# Editing a minibinder against phosphoheptose isomerase

Our target is phosphoheptose isomerase from the Bacteroidota/Chlorobiota group.

Target sequence: MASRSKTEMFEVLVARVTDLGFTLIGEDRRRPWGGFLLVDESQASFFAESWFPELDTHYLEGYAKLSPKFLLVEPHAMLSWQYHLRRSEIWRLIAGEASLVRSHTDTMNPPCSLELGEVVELACGERHRLVGASKWGIVAEIWKHEEAQHPSDEDDIIRVEDAYGR

Starting binder: QDEDEVELILNQFMIQHYLNILKRLKKKKKKIKKKGKSSSDEEIEELEDLEKLIEKQLKKALKKYRELQ

Here is the predicted structure of the unmutated complex.
Amino acid sequence: MASRSKTEMFEVLVARVTDLGFTLIGEDRRRPWGGFLLVDESQASFFAESWFPELDTHYLEGYAKLSPKFLLVEPHAMLSWQYHLRRSEIWRLIAGEASLVRSHTDTMNPPCSLELGEVVELACGERHRLVGASKWGIVAEIWKHEEAQHPSDEDDIIRVEDAYGR
Amino acid sequence: QDEDEVELILNQFMIQHYLNILKRLKKKKKKIKKKGKSSSDEEIEELEDLEKLIEKQLKKALKKYRELQ
């Protein structure tokens, strides 16, 4: 039943975002905390206009690469306490519930519940952890890559703590 | 119950989508007015017609949200 709920959430989200005109170029449904859907990077502007309409036309200019995605967070899940050196991120909680732990140091501050529709900007080097609450959460996210010659990737995830022993 | 949660979450997703469309249309209208071109009245009217359509959809989604609570 838990596996059915996750499967159903992903299937319905895929159908919905496809109907809205997003092209999905990848996914990962097997993360212990949930997973993600990768949107075609050629659609970064369309994605930003759709989920971050408050942004100034120039907000995304100057970044080497933009990687738009949807995150799906299971109830009670915890992403890694982590930071990145070659990207910054912008998030919007677009459905359900989630909390954020953030700090400029390796020491966690108390979690703060996100409000529905709240926009969060996370800087390069800023420690952060997305935390599942009592319900599923859906987050629109854009990775903003800082370095043209070395875009951010899996090697740019510095985990200070990992709830799943990875 | 799990099916109700999925429906609620997707309803919230659509509410946020409609709200963001309305923000985008408001921003687009401001840009057109700032440029002051003679054809801008027709463009603004088209955007306002679209706003009315989206407001109808948002109203339906908000009503459904209240029913799902």
């Amino acid at each position: 039943m838990a596996s059915r709920s996750k499967t159903e959430m992903f299937e319905v989200l895929v159908a919905r975002v496809t109907d809205l005109g997003f092209t999905l170029i990848g996914e990962d449904r097997r993360r212990p905390w949930g997973g993600f859907l990768l949107v075609d990077e050629s659609q970064a502007s369309f994605f930003a206009e759709s989920w971050f309409p408050e942004l100034d036309t120039h907000y995304l200019e100057g970044y080497a690469k933009l990687s738009p995605k949807f995150l799906l967070v299971e109830p009670h899940a915890m992403l890694s306490w982590q930071y990145h050196l070659r990207r910054s991120e912008i998030w919007r909680l677009i459905a359900g519930e989630a909390s954020l732990v953030r700090s400029h140091t390796d020491t966690m501050n108390p979690p703060c519940s996100l409000e529905l529709g709240e926009v969060v900007e996370l800087a390069c080097g800023e420690r952060h952890r997305l935390v599942g609450a009592s319900k599923w959460g859906i987050v629109a996210e854009i990775w903003k890559h800082e370095e043209a010659q070395h875009p951010s990737d899996e090697d740019d995830i510095i985990r200070v703590e990992d709830a799943y022993g990875r | 119950q799990d099916e109700d949660e999925v429906e609620l979450i997707l309803n919230q997703f659509m509410i946020q989508h409609y709200l963001n469309i309305l923000k985008r249309l408001k921003k687009k209208k401001k840009k057109i007015k700032k440029k002051g071109k003679s054809s801008s009245d027709e463009e603004i009217e088209e955007l306002e017609d679209l706003e009315k359509l989206i407001e109808k959809q948002l109203k339906k989604a908000l009503k459904k949200y209240r029913e799902l609570q």

Every structure and binding effect described here was computed, and none was measured.

## Step 1: M14T/Q16N/R24E

We begin on the binder's first helix, where Met14 lay against target Arg16, Gln16 against target Ile94 and Leu116, and Arg24 hydrogen-bonded to the backbone of target Glu49. Predicted affinity decreased sharply, and the binder could not be placed reliably. Shorter side chains may have fallen short of their partners, and the new glutamate may have repelled Glu49.

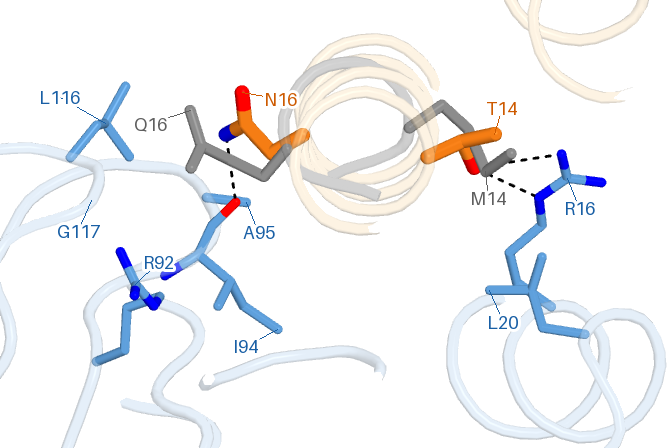
Q16N and M14T near target Arg16, Ile94 and Leu116, with old side chains gray, new ones orange and target residues blue. In every panel, a dashed line is a polar contact in that particular model; some don't hold up in repeat predictions, and the text doesn't count them.

## Step 2: N20L/K31N

Binder Asn20 rested on target Trp51 and Pro53, while Lys31 only grazed target Thr57. This pair was predicted to boost binding and became the running best. The new leucine kept both partners and added target Arg92, whereas Asn31 made no lasting contact. A hydrocarbon side chain plausibly suits those two rings, although neither edit was tried alone.

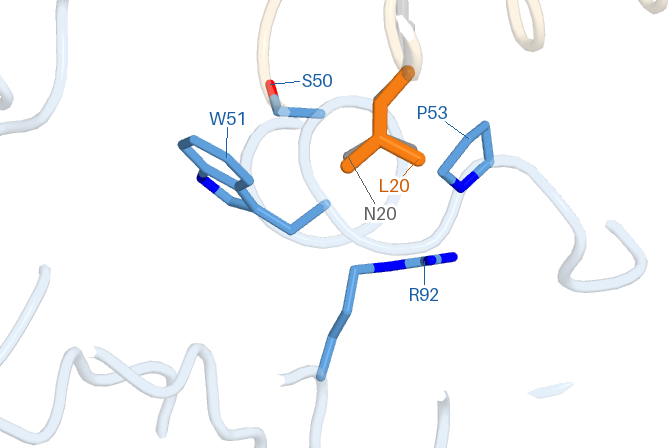
N20L beside target Trp51, Pro53 and Arg92.

## Step 3: I9M/L20I

Binder Ile9 touched target Met9 and Ile138, and the binder's Leu20 touched target Trp51, Pro53 and Arg92. The variant came out far behind in the prediction. Both replacements kept those partners, but binder Phe13 lost target Leu13 and binder Lys23 lost Pro53. Perhaps altered side-chain shapes disturbed the neighbors' fit.

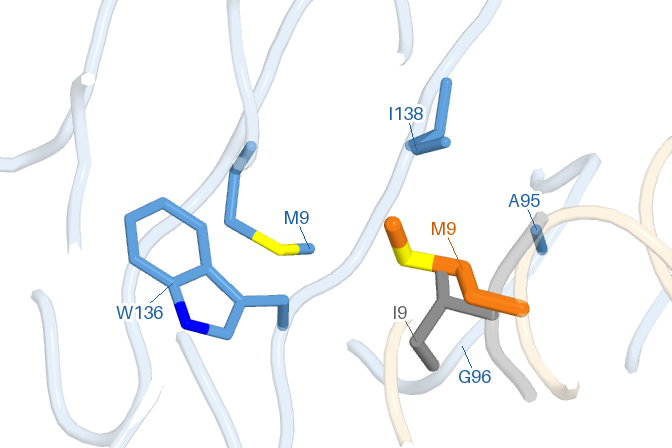
I9M near target Met9 and Ile138.

## Step 4: I9L/Q12N/F13M

Along with Ile9, this step changed binder Gln12, which touched target Ala95 and hydrogen-bonded to the backbone of target Gly96. It also changed binder Phe13, nestled among target Leu13, Arg16, Val17, Leu20, Trp51, Phe70, Ile94 and Ile138. The design was predicted to bind much more weakly, with no dependable placement. Methionine may fill that largely hydrophobic pocket poorly, but any of these edits could have contributed.

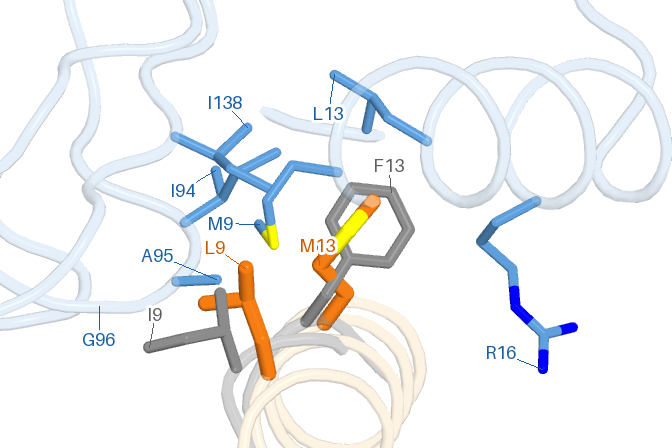
F13M and I9L near target Met9, Leu13, Ile94 and Ile138.

## Step 5: L8F/L20V

Binder Leu8 merely brushed target Lys135, while the binder's Leu20 covered target Trp51 and Pro53. The result was far inferior by the score, and its position was uncertain. Valine is shorter and less suited to a helix than leucine, though the bulky Phe8 could also have mattered.

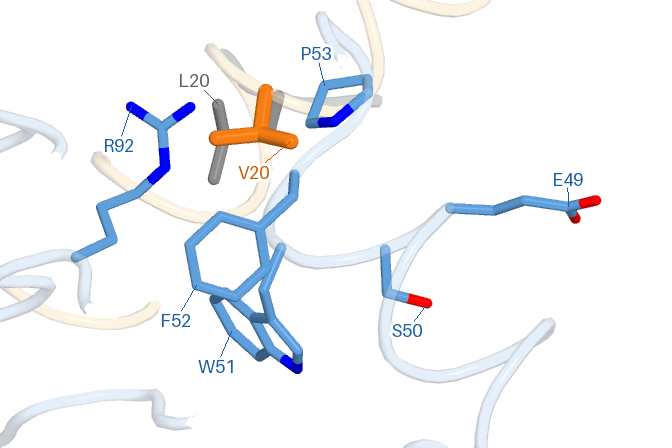
L20V, laid onto the earlier design's pose, near target Trp51, Pro53 and Arg92.

## Step 6: L10W/F13A/L20E

Binder Leu10 leaned on target Val12, Phe13 filled its pocket, and Leu20 met target Trp51 and Pro53. These edits were predicted to diminish binding greatly, leaving no trustworthy complex. Alanine presumably emptied the pocket, while glutamate brought charge to nonpolar rings.

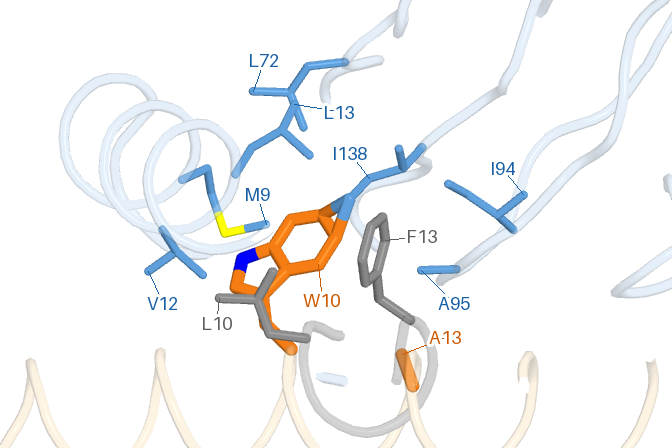
F13A and L10W near target Val12, Leu13, Ile94 and Ile138.

## Step 7: L10H/K23A

Here binder Leu10, on target Val12, changed together with Lys23, which touched target Pro53, formed a salt bridge with target Glu54 and sat near the like-charged target Arg92. Predicted affinity was essentially unchanged, so the running best stayed. His10 touched target Met9, Val12 and Leu13 and hydrogen-bonded to Met9's backbone, while Ala23 only skimmed Pro53. Either the salt bridge mattered little or the histidine made up for it.

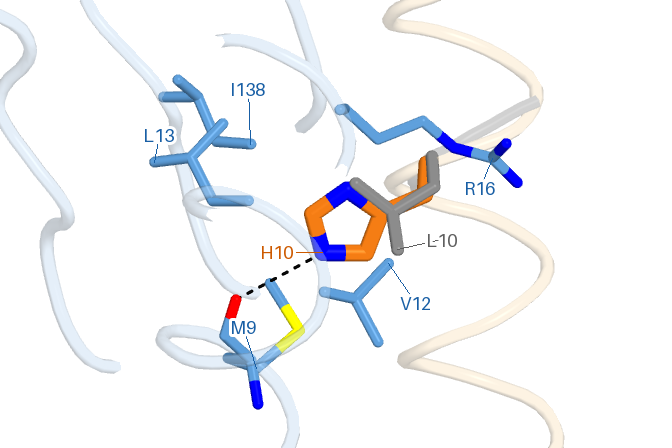
L10H beside target Met9, Val12 and Leu13.

## Step 8: Q16Y/H17M

Binder Gln16 lay on target Ile94 and Leu116, and His17 on target Leu20 and Trp51. The variant was predicted to bind far more weakly. Yet Met17 kept its partners, and Tyr16 added target Gly117 and a hydrogen bond to target Arg92. Elsewhere, binder Val6 lost target Val12 and binder Gln12 lost target Ala95. Notice that extra local contacts did not ensure a better fit overall.

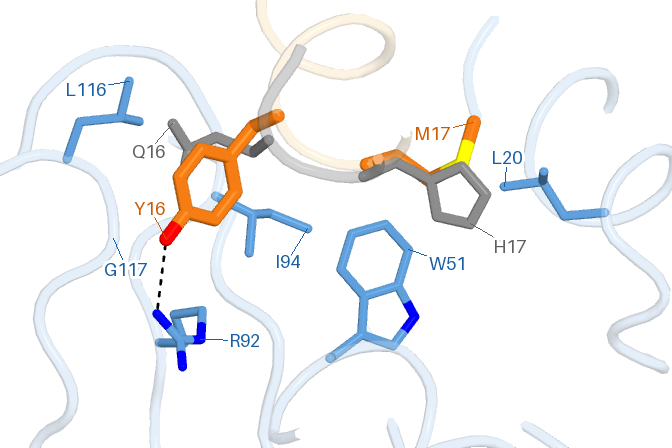
Q16Y and H17M near target Leu20, Trp51, Arg92, Ile94 and Leu116.

## Step 9: Q16E/R24P

Binder Gln16 changed again, now with Arg24, which in the running best touched target Glu49 and Pro53. Predicted affinity decreased steeply, and no clear binding position emerged. Proline probably disrupted the helix, and glutamate may have been unwelcome beside target Ile94 and Leu116.

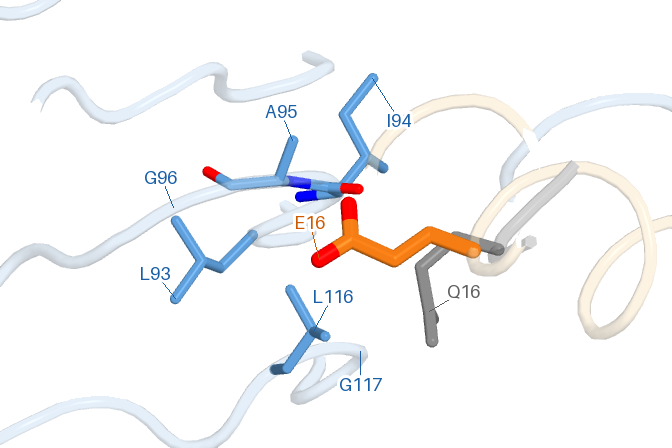
Q16E, laid onto the earlier design's pose, near target Ile94 and Leu116.

## Step 10: E5D/V6L

Binder Glu5 touched target Trp136 and hydrogen-bonded to its backbone, while Val6 met target Met9 and Val12. This pair came out well behind in the prediction. Asp5 lost Trp136 and scarcely reached target Lys135, and Leu6 kept only Met9. Shortening one side chain and moving the other's branch point may have loosened this end of the helix.

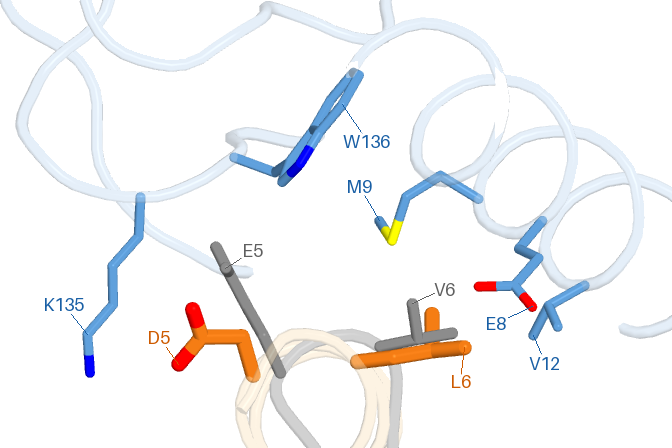
V6L and E5D near target Met9, Val12, Lys135 and Trp136.

## Step 11: F13W/L20M

We return to binder Phe13 in its pocket and binder Leu20 on target Trp51 and Pro53. The design was much inferior by the score and had no reliable pose. Both replacements were hydrophobic, so shape seems the likelier issue, with tryptophan possibly too large for the pocket.

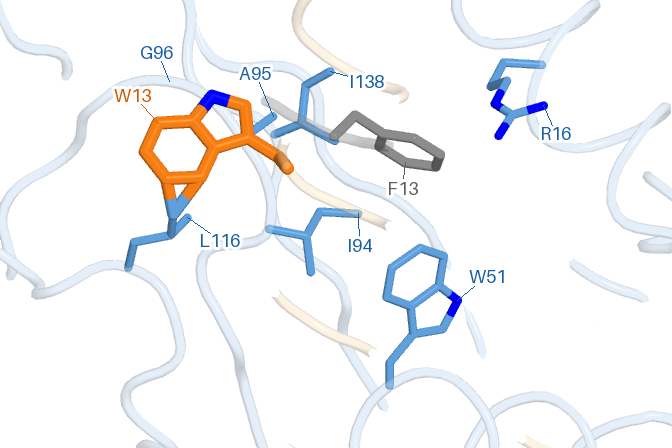
F13W near target Arg16, Trp51, Ile94 and Ile138.

## Step 12: Q12L/K23R

Binder Gln12 hydrogen-bonded to target Gly96, and Lys23 paired with target Glu54. The edits were predicted to diminish binding severely. The binder shifted, neither new residue held a steady contact, and Phe13 lost target Val17. Leucine's side chain cannot hydrogen-bond, which may have let the helix slip.

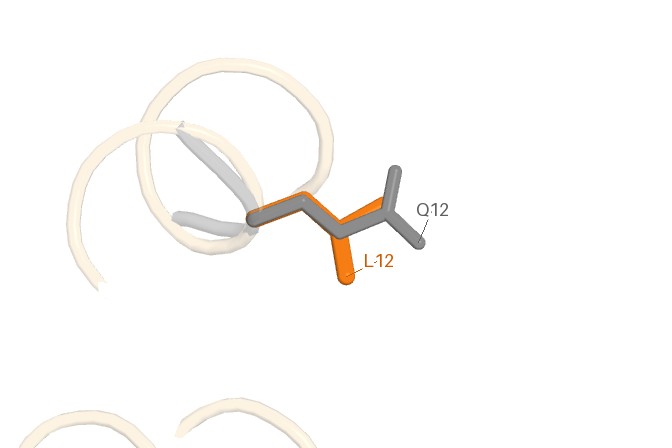
Q12L, with the old binder laid onto the new pose and no target residue close enough to draw.

## Step 13: Q12N/K23E

The same binder residues, facing target Gly96 and Glu54, now became asparagine and glutamate. Predicted affinity decreased heavily, and the placement was doubtful. The shorter amide may not have reached Gly96, and the reversed charge probably opposed Glu54.

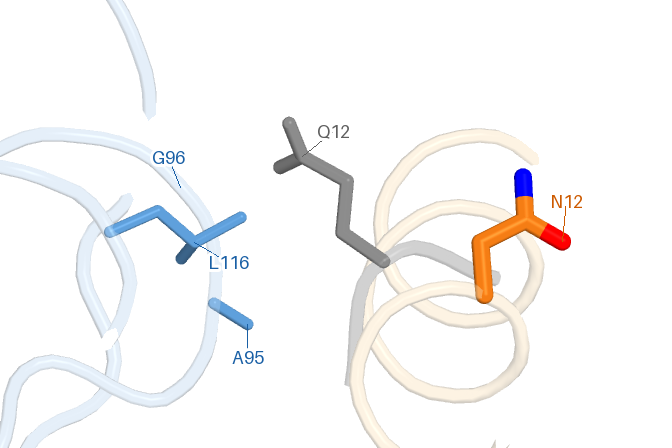
Q12N near target Ala95, Gly96 and Leu116.

## Step 14: E5R/Q12V

Binder Glu5 and Gln12 each hydrogen-bonded to the target's backbone, at Trp136 and Gly96 respectively. The variant was predicted to bind much more weakly and found no convincing position. Both bonds were plausibly lost, since arginine cannot accept a hydrogen bond as glutamate does, and valine has no polar tip.

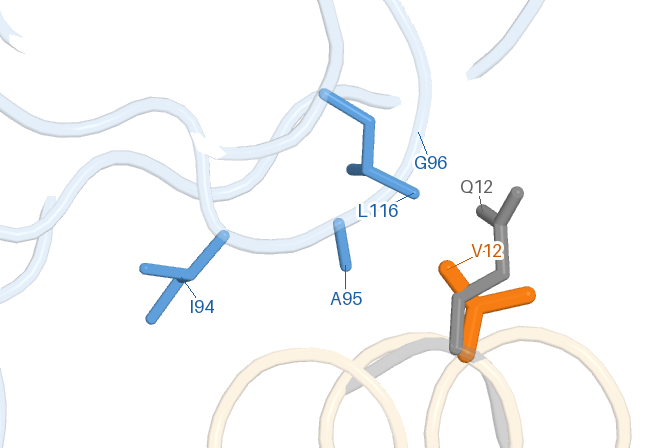
Q12V, laid onto the earlier design's pose, near target Ala95 and Gly96.

## Step 15: Q12H/K23A

Once more the edits fell on binder Gln12, at target Ala95 and Gly96, and Lys23, at target Pro53 and Glu54. The design came out far behind in the prediction. His12 kept Ala95 and the Gly96 bond and added target Leu116, while Ala23 kept only Pro53. Because K23A was tolerated in step 7, suspicion falls on His12, although His10 may have compensated there. The histidine's contacts do not explain the drop.

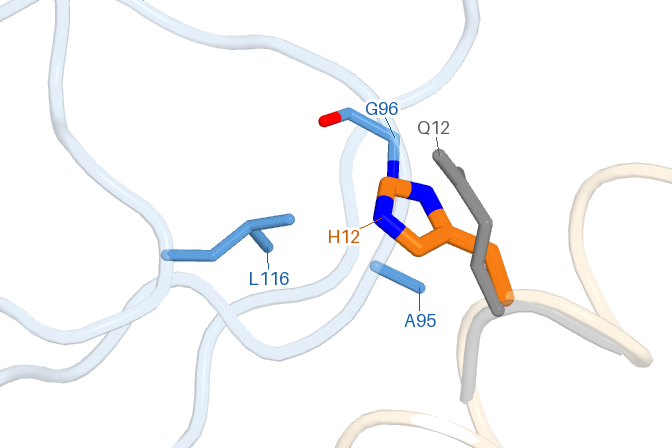
Q12H beside target Ala95, Gly96 and Leu116.

## Step 16: V6I/H17Y/R24Y

Binder Val6 touched target Met9 and Val12, His17 touched target Leu20 and Trp51, and Arg24 touched target Glu49 and Pro53. This combination was predicted to bind more tightly and became the running best. Ile6 added target Glu8, Tyr17 kept the histidine's partners, and Tyr24 gave up Pro53 but hydrogen-bonded to Glu49. Binder Ile21 also reached target Ser50, though binder Glu3 came near the like-charged Glu8. Fuller packing and the hydrogen bond may have helped, but we cannot credit any single edit.

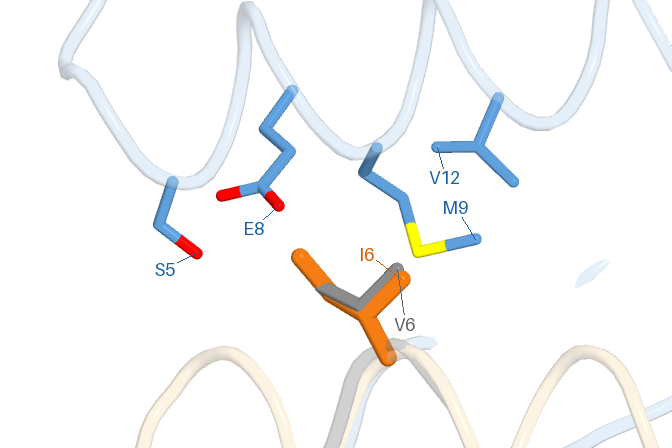
V6I beside target Glu8, Met9 and Val12.

## Step 17: L53E/E67A

Binder Leu53 and Glu67, on the second helix, had no persistent contact with the target. The variant was level by the score and was not carried forward. Neither replacement engaged the target, which probably explains the lack of effect.

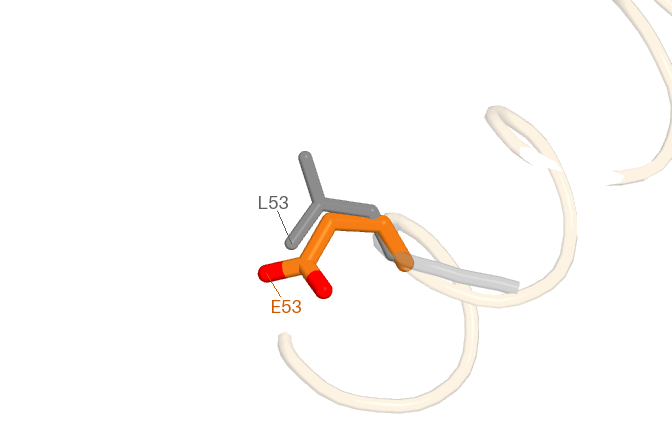
L53E, with no target residue close enough to draw.

## The final design and what the target favors

The best design overall came from step 16 and carried V6I/H17Y/N20L/R24Y/K31N. It was predicted to bind far more tightly than the start, with a confidently modelled interface.

Final binder: QDEDEIELILNQFMIQYYLLILKYLKKKKKNIKKKGKSSSDEEIEELEDLEKLIEKQLKKALKKYRELQ

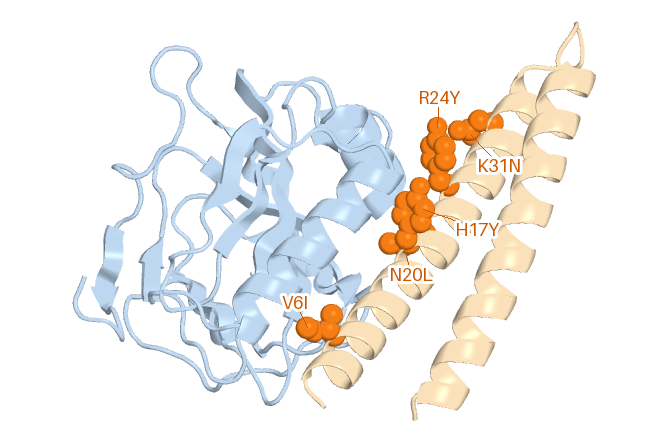
The final complex, with the target pale blue, the binder pale orange and side chains that differ from the start as orange spheres.

So what should we take away? Edits always came in groups, so preferences at single positions are inferences. The predictions favor one helix carrying the interface, centered on phenylalanine at binder position 13 in the pocket around target Trp51, Phe70 and Ile94. They favor isoleucines at binder positions 6 and 9 against target Met9, and tyrosine at 17 and leucine at 20 against target Trp51.

Around that core, the favored binder residues were Gln12 for the backbone of target Gly96, Gln16 over target Ile94 and Leu116, and Tyr24 for target Glu49. Binder Lys27, never edited, hydrogen-bonded to the backbone of target Pro53 and Leu55. Binder positions 10 and 23 tolerated one joint change, as did two positions on the second helix.

The predictions argue against replacing binder Gln12, Phe13, Gln16 or Leu20, even with similar residues, since every design that did so fell far behind. They also suggest keeping binder Glu5, avoiding proline within the binding helix, and keeping acidic side chains away from target Glu49 and Glu54.